Student: The target is purine nucleoside phosphorylase: MKTKILVSACLMGFKVRYNGQDKPLLADVLTRWQQENRLVIHCPELAAGLSTPRLPAELVGGGGLAALNGSANILESDGTDVSQHYLLAACLALKTAQESGCRLALMTDGSPTCGSLKIYDGTFQGRTQPGMGVATAFLRQHGIEVYADSEISALIARVAELDG
The starting minibinder is: GNAYLLEKLLEAAEAGKMSMDDFIEVYFRYYQDRRRDRRDRDGRDGRDRRRRDREEREESKLFRKAILLFIAKQLQ

The two are predicted to dock like this:
Amino acid sequence: MKTKILVSACLMGFKVRYNGQDKPLLADVLTRWQQENRLVIHCPELAAGLSTPRLPAELVGGGGLAALNGSANILESDGTDVSQHYLLAACLALKTAQESGCRLALMTDGSPTCGSLKIYDGTFQGRTQPGMGVATAFLRQHGIEVYADSEISALIARVAELDG
Amino acid sequence: GNAYLLEKLLEAAEAGKMSMDDFIEVYFRYYQDRRRDRRDRDGRDGRDRRRRDREEREESKLFRKAILLFIAKQLQ
């Protein structure tokens, strides 16, 4: 009945980073949606067994769609190729969304896994470019709509549309 | 660590004969076995360590190929 939303786990903790300014619409909405039992909280990277802490990782040679077809890689800052772990993370995100009936996802922007508007550019210099992470790409290829945290107003409107 | 087993995983992925759950289970079991074996053999001479590292690099390439083929089948 109520539309279910896959939410990256770090966004649930990210509400702390907004505390010093304005209690934003995001924090209030996530609290309400959690109380409505519509959130499916998932951390694709932890589900895939990636350690914490770990070296920063960036997509190199293309974005998430390129990684899904093998033409881009995901490298840690020391040059280690960790693509297989991030591809597994994408598979686990899709599995969780499908099993829970999620039509929508709300994901942290900027990461090589979950980015939906931007990703780092693969130079490890703190620069971003338009693009999407490998999990976002995989979810979208399966018809799941993915929103960045900055797009919360659009997501609210979409949830209202789907709930009907 | 068995390259033969990894080649069979690759063949199953190419044939589209694995579910998502089966692939994930095989992947985690294989990687947990590799990590346990590495810890059990720490402290061996450097030739054993270098051989193990070479084997891991080759096996990682086979896993990468298998998961890419699996993903390609999911997208068809």

Tutor: Every structure and binding outcome here is a prediction, with no measurements behind it.

Student: In the binder, Tyr27 touches target His85 and Leu88, Arg64 bonds to Asn73, Leu68 meets Gly70 and Leu87, and Leu75 meets Phe138 and Gln141. Does it attach better after Tyr27Ser/Arg64Lys/Leu68Ile/Leu75Ser?

Tutor: Yes, it is predicted to attach better, and this becomes the baseline. Lys64 keeps the hydrogen bond to target Asn73, adding a salt bridge to Asp81 and contact with Ser83. Ile68 adds target Asn69, Ser75 hydrogen-bonds to Gln141, and Ser27 keeps only Leu88. The charge pair plausibly helps, though no substitution is isolated.

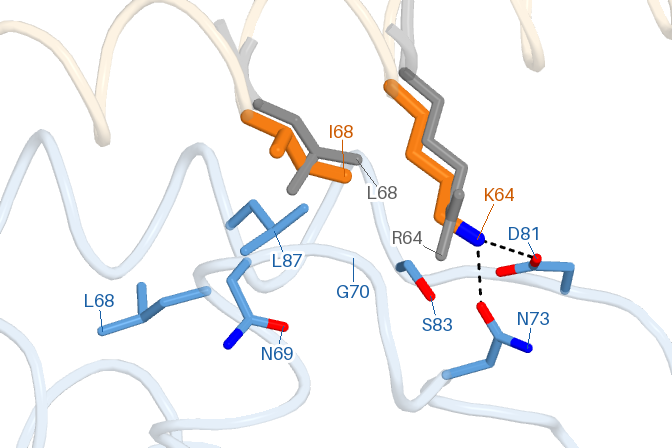
Leu68Ile/Arg64Lys near target Asn73, Asp81 and Leu87, with old side chains gray, new ones orange and target residues blue. Here and below, any dashes link polar atoms that lie close in one sampled model; a bond that most other predictions lack is treated as absent in the text.

Student: Binder Tyr31 hydrogen-bonds to target His85, while Ile67, Ile68 and Ile71 share target Leu87. Does Tyr31Phe/Ile67Phe/Ile68Thr/Ile71Met make the binder stickier?

Tutor: No, it is modelled as less sticky, so the baseline stays. Phe31 cannot make that hydrogen bond. Phe67 still reaches target Leu87, but Thr68 leaves it and Met71 retains only Phe138. Thinner coverage of this hydrophobic patch may be the cost.

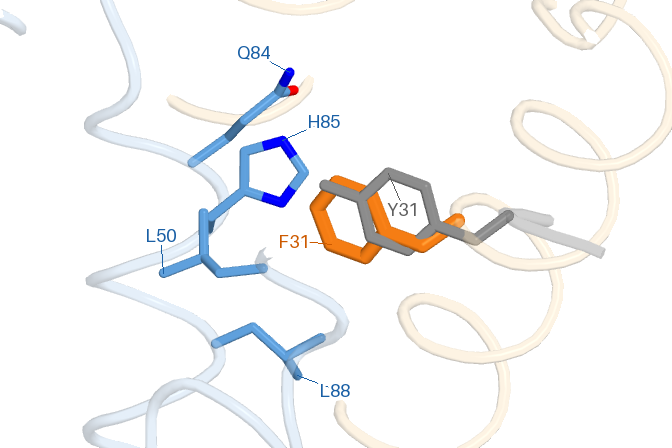
Tyr31Phe beside target Gln84, His85 and Leu88.

Student: Binder Met20 lies against target Cys91, Lys95 and Phe138, Phe28 against Leu88, Phe63 against Gln84, and Ile68 against Leu87. In which direction does Met20Ile/Phe28Tyr/Phe63Leu/Ile68Met push binding?

Tutor: Sharply downward, by prediction. No reliable placement emerges, so there are no new contacts to explain it. Reshaping four nonpolar contacts across two helices may spoil the fit.

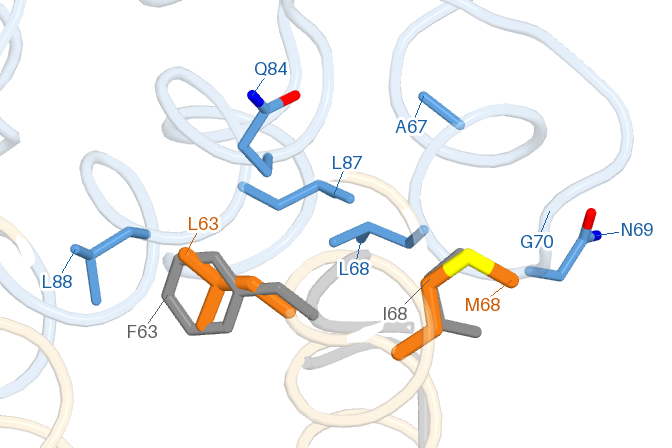
Ile68Met/Phe63Leu near target Gly70, Gln84 and Leu87.

Student: Binder Lys64 pairs with target Asp81, and Ile71 nestles among target Leu68, Leu87, Cys91 and Phe138. Is binding worse or better with Lys64Tyr/Ile71Arg?

Tutor: Much worse in the prediction, with no dependable bound arrangement. Tyrosine cannot supply the positive charge, and arginine brings charge to a greasy site. Either could be responsible.

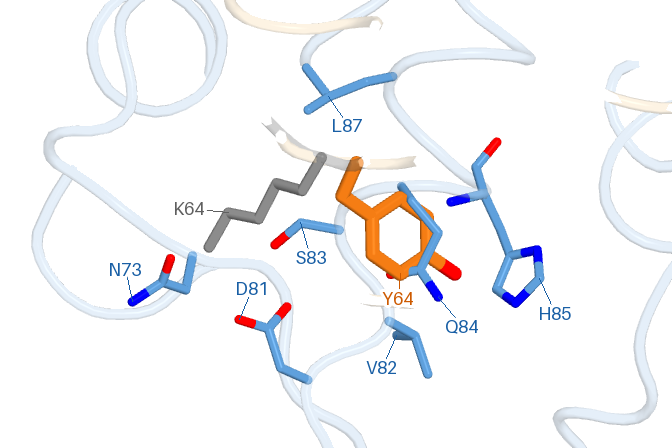
Lys64Tyr laid onto the earlier design's pose, near target Asn73, Asp81 and Ser83.

Student: Binder Ser27 touches target Leu88, and Phe70 touches target Cys91. Is the Ser27Gly/Phe70Ser design worse at binding than the baseline?

Tutor: Yes, it is computed to be far worse. Neither new residue holds a lasting contact. Both remove side-chain surface, and glycine may also loosen its helix.

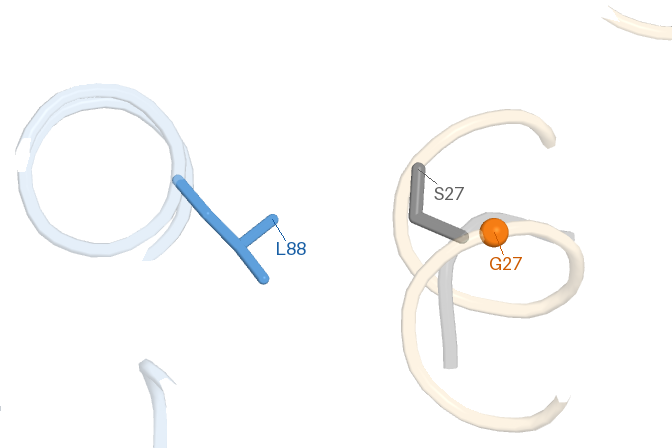
Ser27Gly opposite target Leu88.

Student: Binder Arg35 grazes target Gly49, while Lys64 engages target Asn73, Asp81 and Ser83. Does Arg35Tyr/Lys64Arg disrupt association?

Tutor: Yes, predicted association weakens. Tyr35 finds no stable partner. Arg64 adds hydrogen bonds to the backbone of target Gly70 and Ala72 but lacks the Asp81 salt bridge, as it does in the starting design. Lysine's geometry seems to suit this loop better, despite the equal charge.

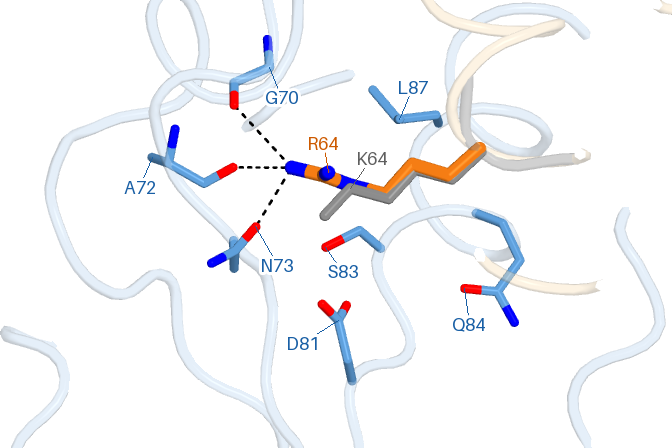
Lys64Arg among target Gly70, Ala72, Asn73 and Asp81.

Student: Binder Met20 contacts target Cys91, Lys95 and Phe138, and Ile67 contacts target Gln84 and Leu87. Does the binder attach better after Met20Leu/Ile67Arg?

Tutor: No, it is expected to attach far less well. Leu20 trades target Phe138 for Leu94, and Arg67 keeps only Leu87. The binder shifts, and its Lys64 loses the salt bridge. A charge beside a hydrophobic patch may drive that movement.

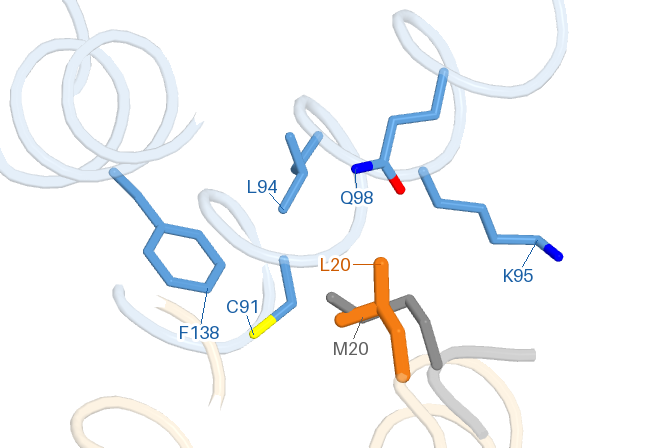
Met20Leu near target Cys91, Leu94, Lys95 and Phe138.

Student: Binder Phe63 rests on target Gln84, and Lys64 pairs with target Asp81. Does Phe63Ala/Lys64Arg make it stickier?

Tutor: No, it is predicted to be much less sticky, and its placement is uncertain. The drop exceeds that of the other design with Lys64Arg, suggesting that losing the aromatic ring adds a penalty.

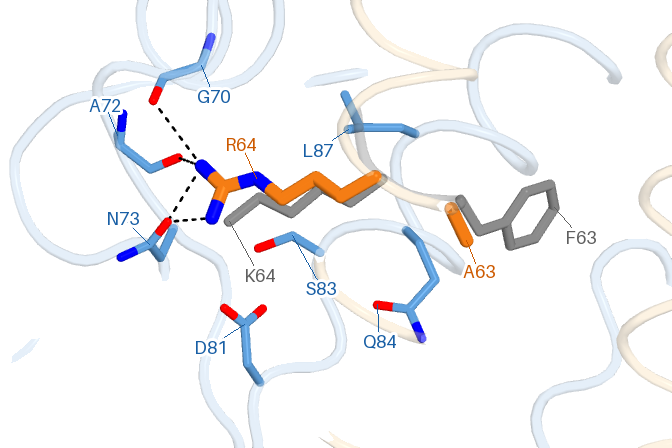
Lys64Arg/Phe63Ala near target Asn73, Asp81 and Gln84.

Student: Binder Ile24 touches target Cys91, Leu92 and Lys95, Tyr31 bonds to His85, and Ile68 and Ile71 share Leu87. Which way does Ile24Val/Tyr31Lys/Ile68Met/Ile71Val push binding?

Tutor: Downward, as modelled. Val24 keeps the same partners, and Lys31 bonds to target His85 and the Ala48 backbone. However, Met68 loses target Asn69, and Val71 loses Leu87 and Cys91. Valine may be too short for position 71.

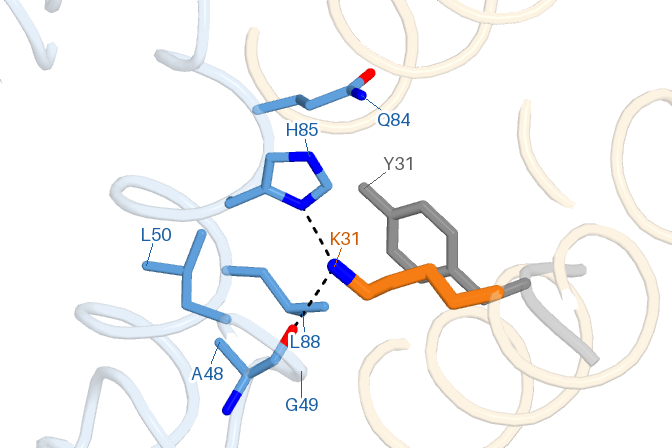
Tyr31Lys beside target Ala48, His85 and Leu88.

Student: Binder Asp21 forms a salt bridge with target Lys95, while Met20, Ile24 and Ile71 gather around target Cys91. Is binding worse or better with Met20Leu/Asp21Gln/Ile24Trp/Ile71His?

Tutor: Predicted binding is far worse, without a trustworthy pose. Possible causes include the missing charge at 21, crowding by tryptophan and a polar histidine in a nonpolar site.

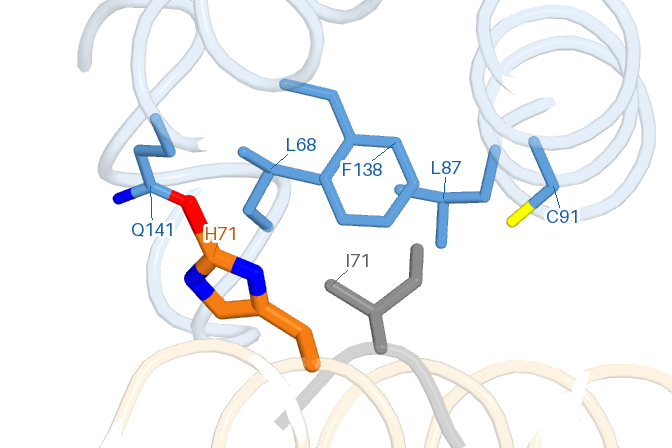
Ile71His among target Leu68, Leu87, Cys91 and Phe138.

Student: Binder Met20 reaches target Cys91, Lys95 and Phe138, and Ile67 meets target Gln84 and Leu87. Is Met20Ile/Ile67Tyr worse at binding than the baseline?

Tutor: Yes, far worse by computation, and the binder cannot be placed reliably. Branched isoleucine may lack methionine's reach, or tyrosine may be too bulky at 67.

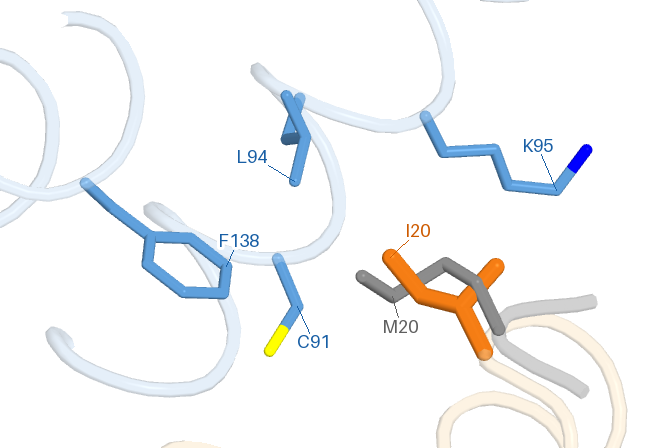
Met20Ile near target Cys91, Lys95 and Phe138.

Student: Binder Arg35 brushes target Gly49, and Ser75 hydrogen-bonds to target Gln141. Does Arg35Ile/Ser75Asn disrupt association?

Tutor: No, predicted association is about the same, and the baseline stays. Ile35 has no consistent partner, while Asn75 bonds to target Gln141 and His142. Losses elsewhere, including binder Gln74's backbone bond to His142, may offset that gain.

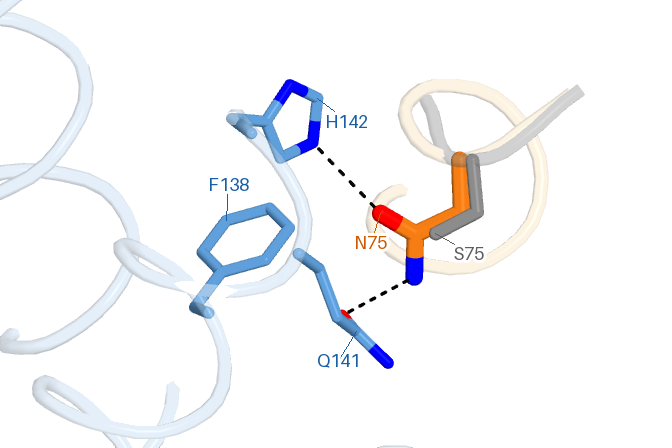
Ser75Asn beside target Phe138, Gln141 and His142.

Student: Binder Phe28 leans on target Leu88, and Phe70 on target Cys91. Does the binder attach better after Phe28Trp/Phe70Leu?

Tutor: No, it is modelled to attach less well. Trp28 only skims target Ala47, and Leu70 has no persistent contact. Binder Ile67 gains contacts, but Met20 loses target Lys95 and Phe138. The phenylalanines may help seat the two helices.

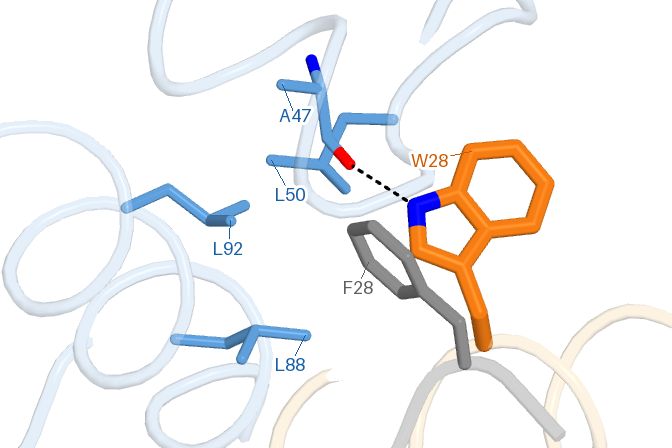
Phe28Trp near target Ala47, Leu88 and Leu92.

Student: Binder Arg34 has no regular target partner, and Ser60 hydrogen-bonds to target Gln84. Does Arg34Val/Ser60Leu make it stickier?

Tutor: Yes, it is predicted to be stickier, and both substitutions enter the baseline. Val34 also sits free, and Leu60 just grazes target Gln84, so their own contacts explain little. Binder Phe63 and Ile67 now reach target Leu88, hinting at an indirect improvement in fit.

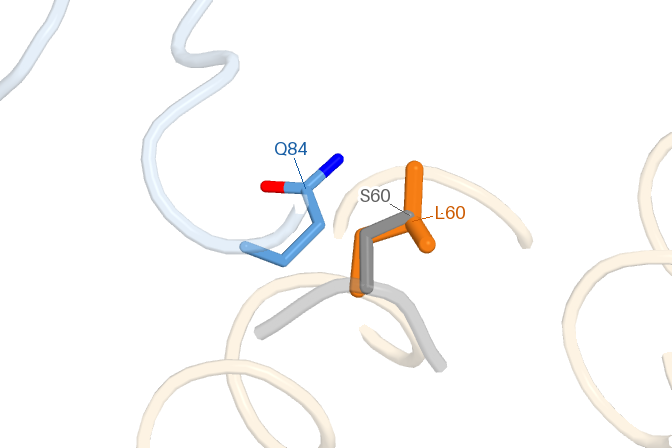
Ser60Leu beside target Gln84.

Student: Binder Arg35 now bonds to target Gly49's backbone and touches Leu50, while Ile67 meets target Gln84, Leu87 and Leu88. In which direction does Arg35Glu/Ile67Leu push binding?

Tutor: Upward in the prediction, making this the baseline. Glu35 only brushes target Thr52, and Leu67 keeps the same partners, so the contacts leave the gain unexplained. Leucine's shape or the charge reversal in an arginine-rich stretch could help.

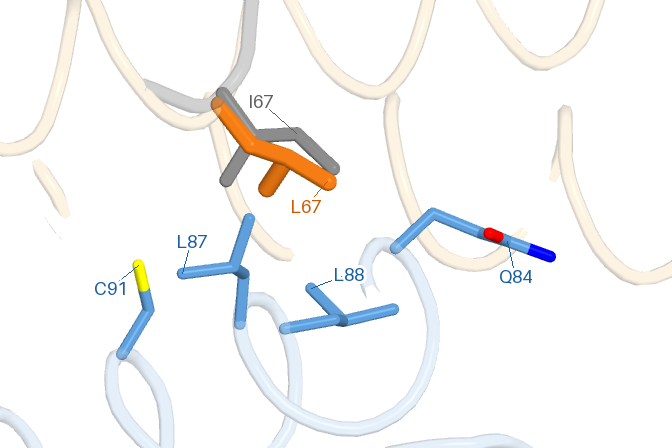
Ile67Leu against target Gln84, Leu87 and Leu88.

Student: Binder Ile24 touches target Cys91, Leu92 and Lys95, Glu35 skims Thr52, and Leu67 meets Gln84, Leu87 and Leu88. Binder Arg38 has no fixed partner. Is binding worse or better with Ile24Thr/Glu35Gln/Arg38His/Leu67Phe?

Tutor: Much worse, as computed. Thr24 trades target Lys95 for Leu88, and Phe67 trades Gln84 for Cys91. Binder Gln35 and His38 are unengaged, and Tyr31 loses target Leu50 and Gln84. Polarity at 24 and bulk at 67 may unsettle the hydrophobic center.

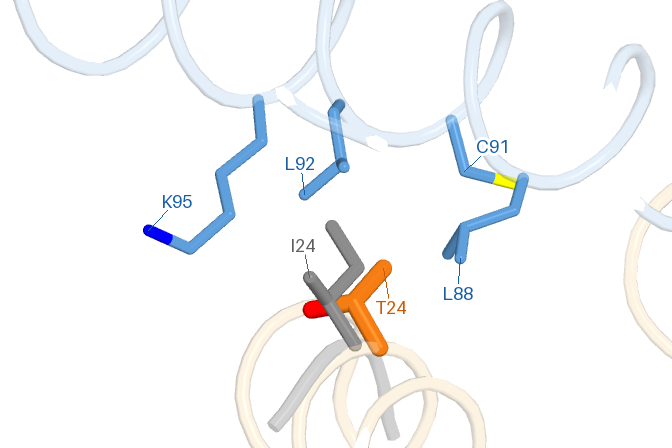
Ile24Thr near target Leu88, Cys91, Leu92 and Lys95.

Student: Binder Tyr31 hydrogen-bonds to target Gln84 and touches Leu50 and His85, while Gln74 rests on target Phe138. Is Tyr31Phe/Gln74Pro worse at binding than the baseline?

Tutor: Yes, it is predicted to be worse. Phe31 gains target Leu88 but loses Leu50 and the hydrogen bond. Pro74 disengages, and binder Ser75 loses its bond to target Gln141. The missing hydroxyl and proline's tendency to break helices could both contribute.

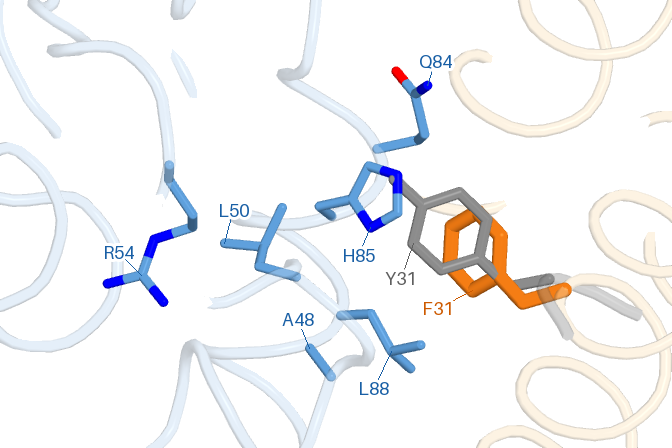
Tyr31Phe among target Leu50, Gln84, His85 and Leu88.

Student: Which design is best overall?

Tutor: The one carrying Tyr27Ser/Arg34Val/Arg35Glu/Ser60Leu/Arg64Lys/Ile67Leu/Leu68Ile/Leu75Ser. It is predicted to bind far better than the start, with a confidently modelled interface. Its sequence is: GNAYLLEKLLEAAEAGKMSMDDFIEVSFRYYQDVERDRRDRDGRDGRDRRRRDREEREELKLFKKALILFIAKQSQ

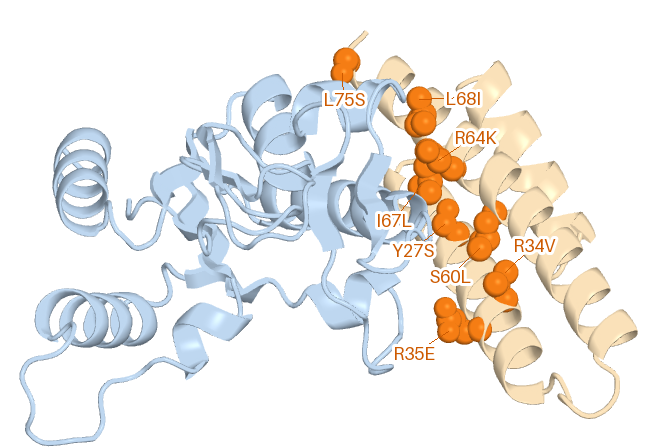
The whole final complex, with the target pale blue, the binder pale orange and side chains that differ from the start as orange spheres.

Student: What does this target want from a binder?

Tutor: The predictions favor two helices covering target Leu87, Leu88, Cys91, Leu92 and Phe138 with medium-sized nonpolar side chains: binder Met20, Ile24, Leu67, Ile68 and Ile71. Around these, they favor keeping phenylalanine at 28, 63 and 70, and Tyr31 with its hydrogen bond.

At the edges, they favor binder Lys64 for target Asp81 and Asn73, Asp21 for target Lys95, and a small polar residue at 75 for target Gln141.

Because the substitutions come in groups, each preference is an inference. Still, the predictions argue against charged or aromatic residues at 67 and 71, shrinking 63, 70 or 71, replacing Met20 or Lys64, and putting glycine or proline into the contacting helices.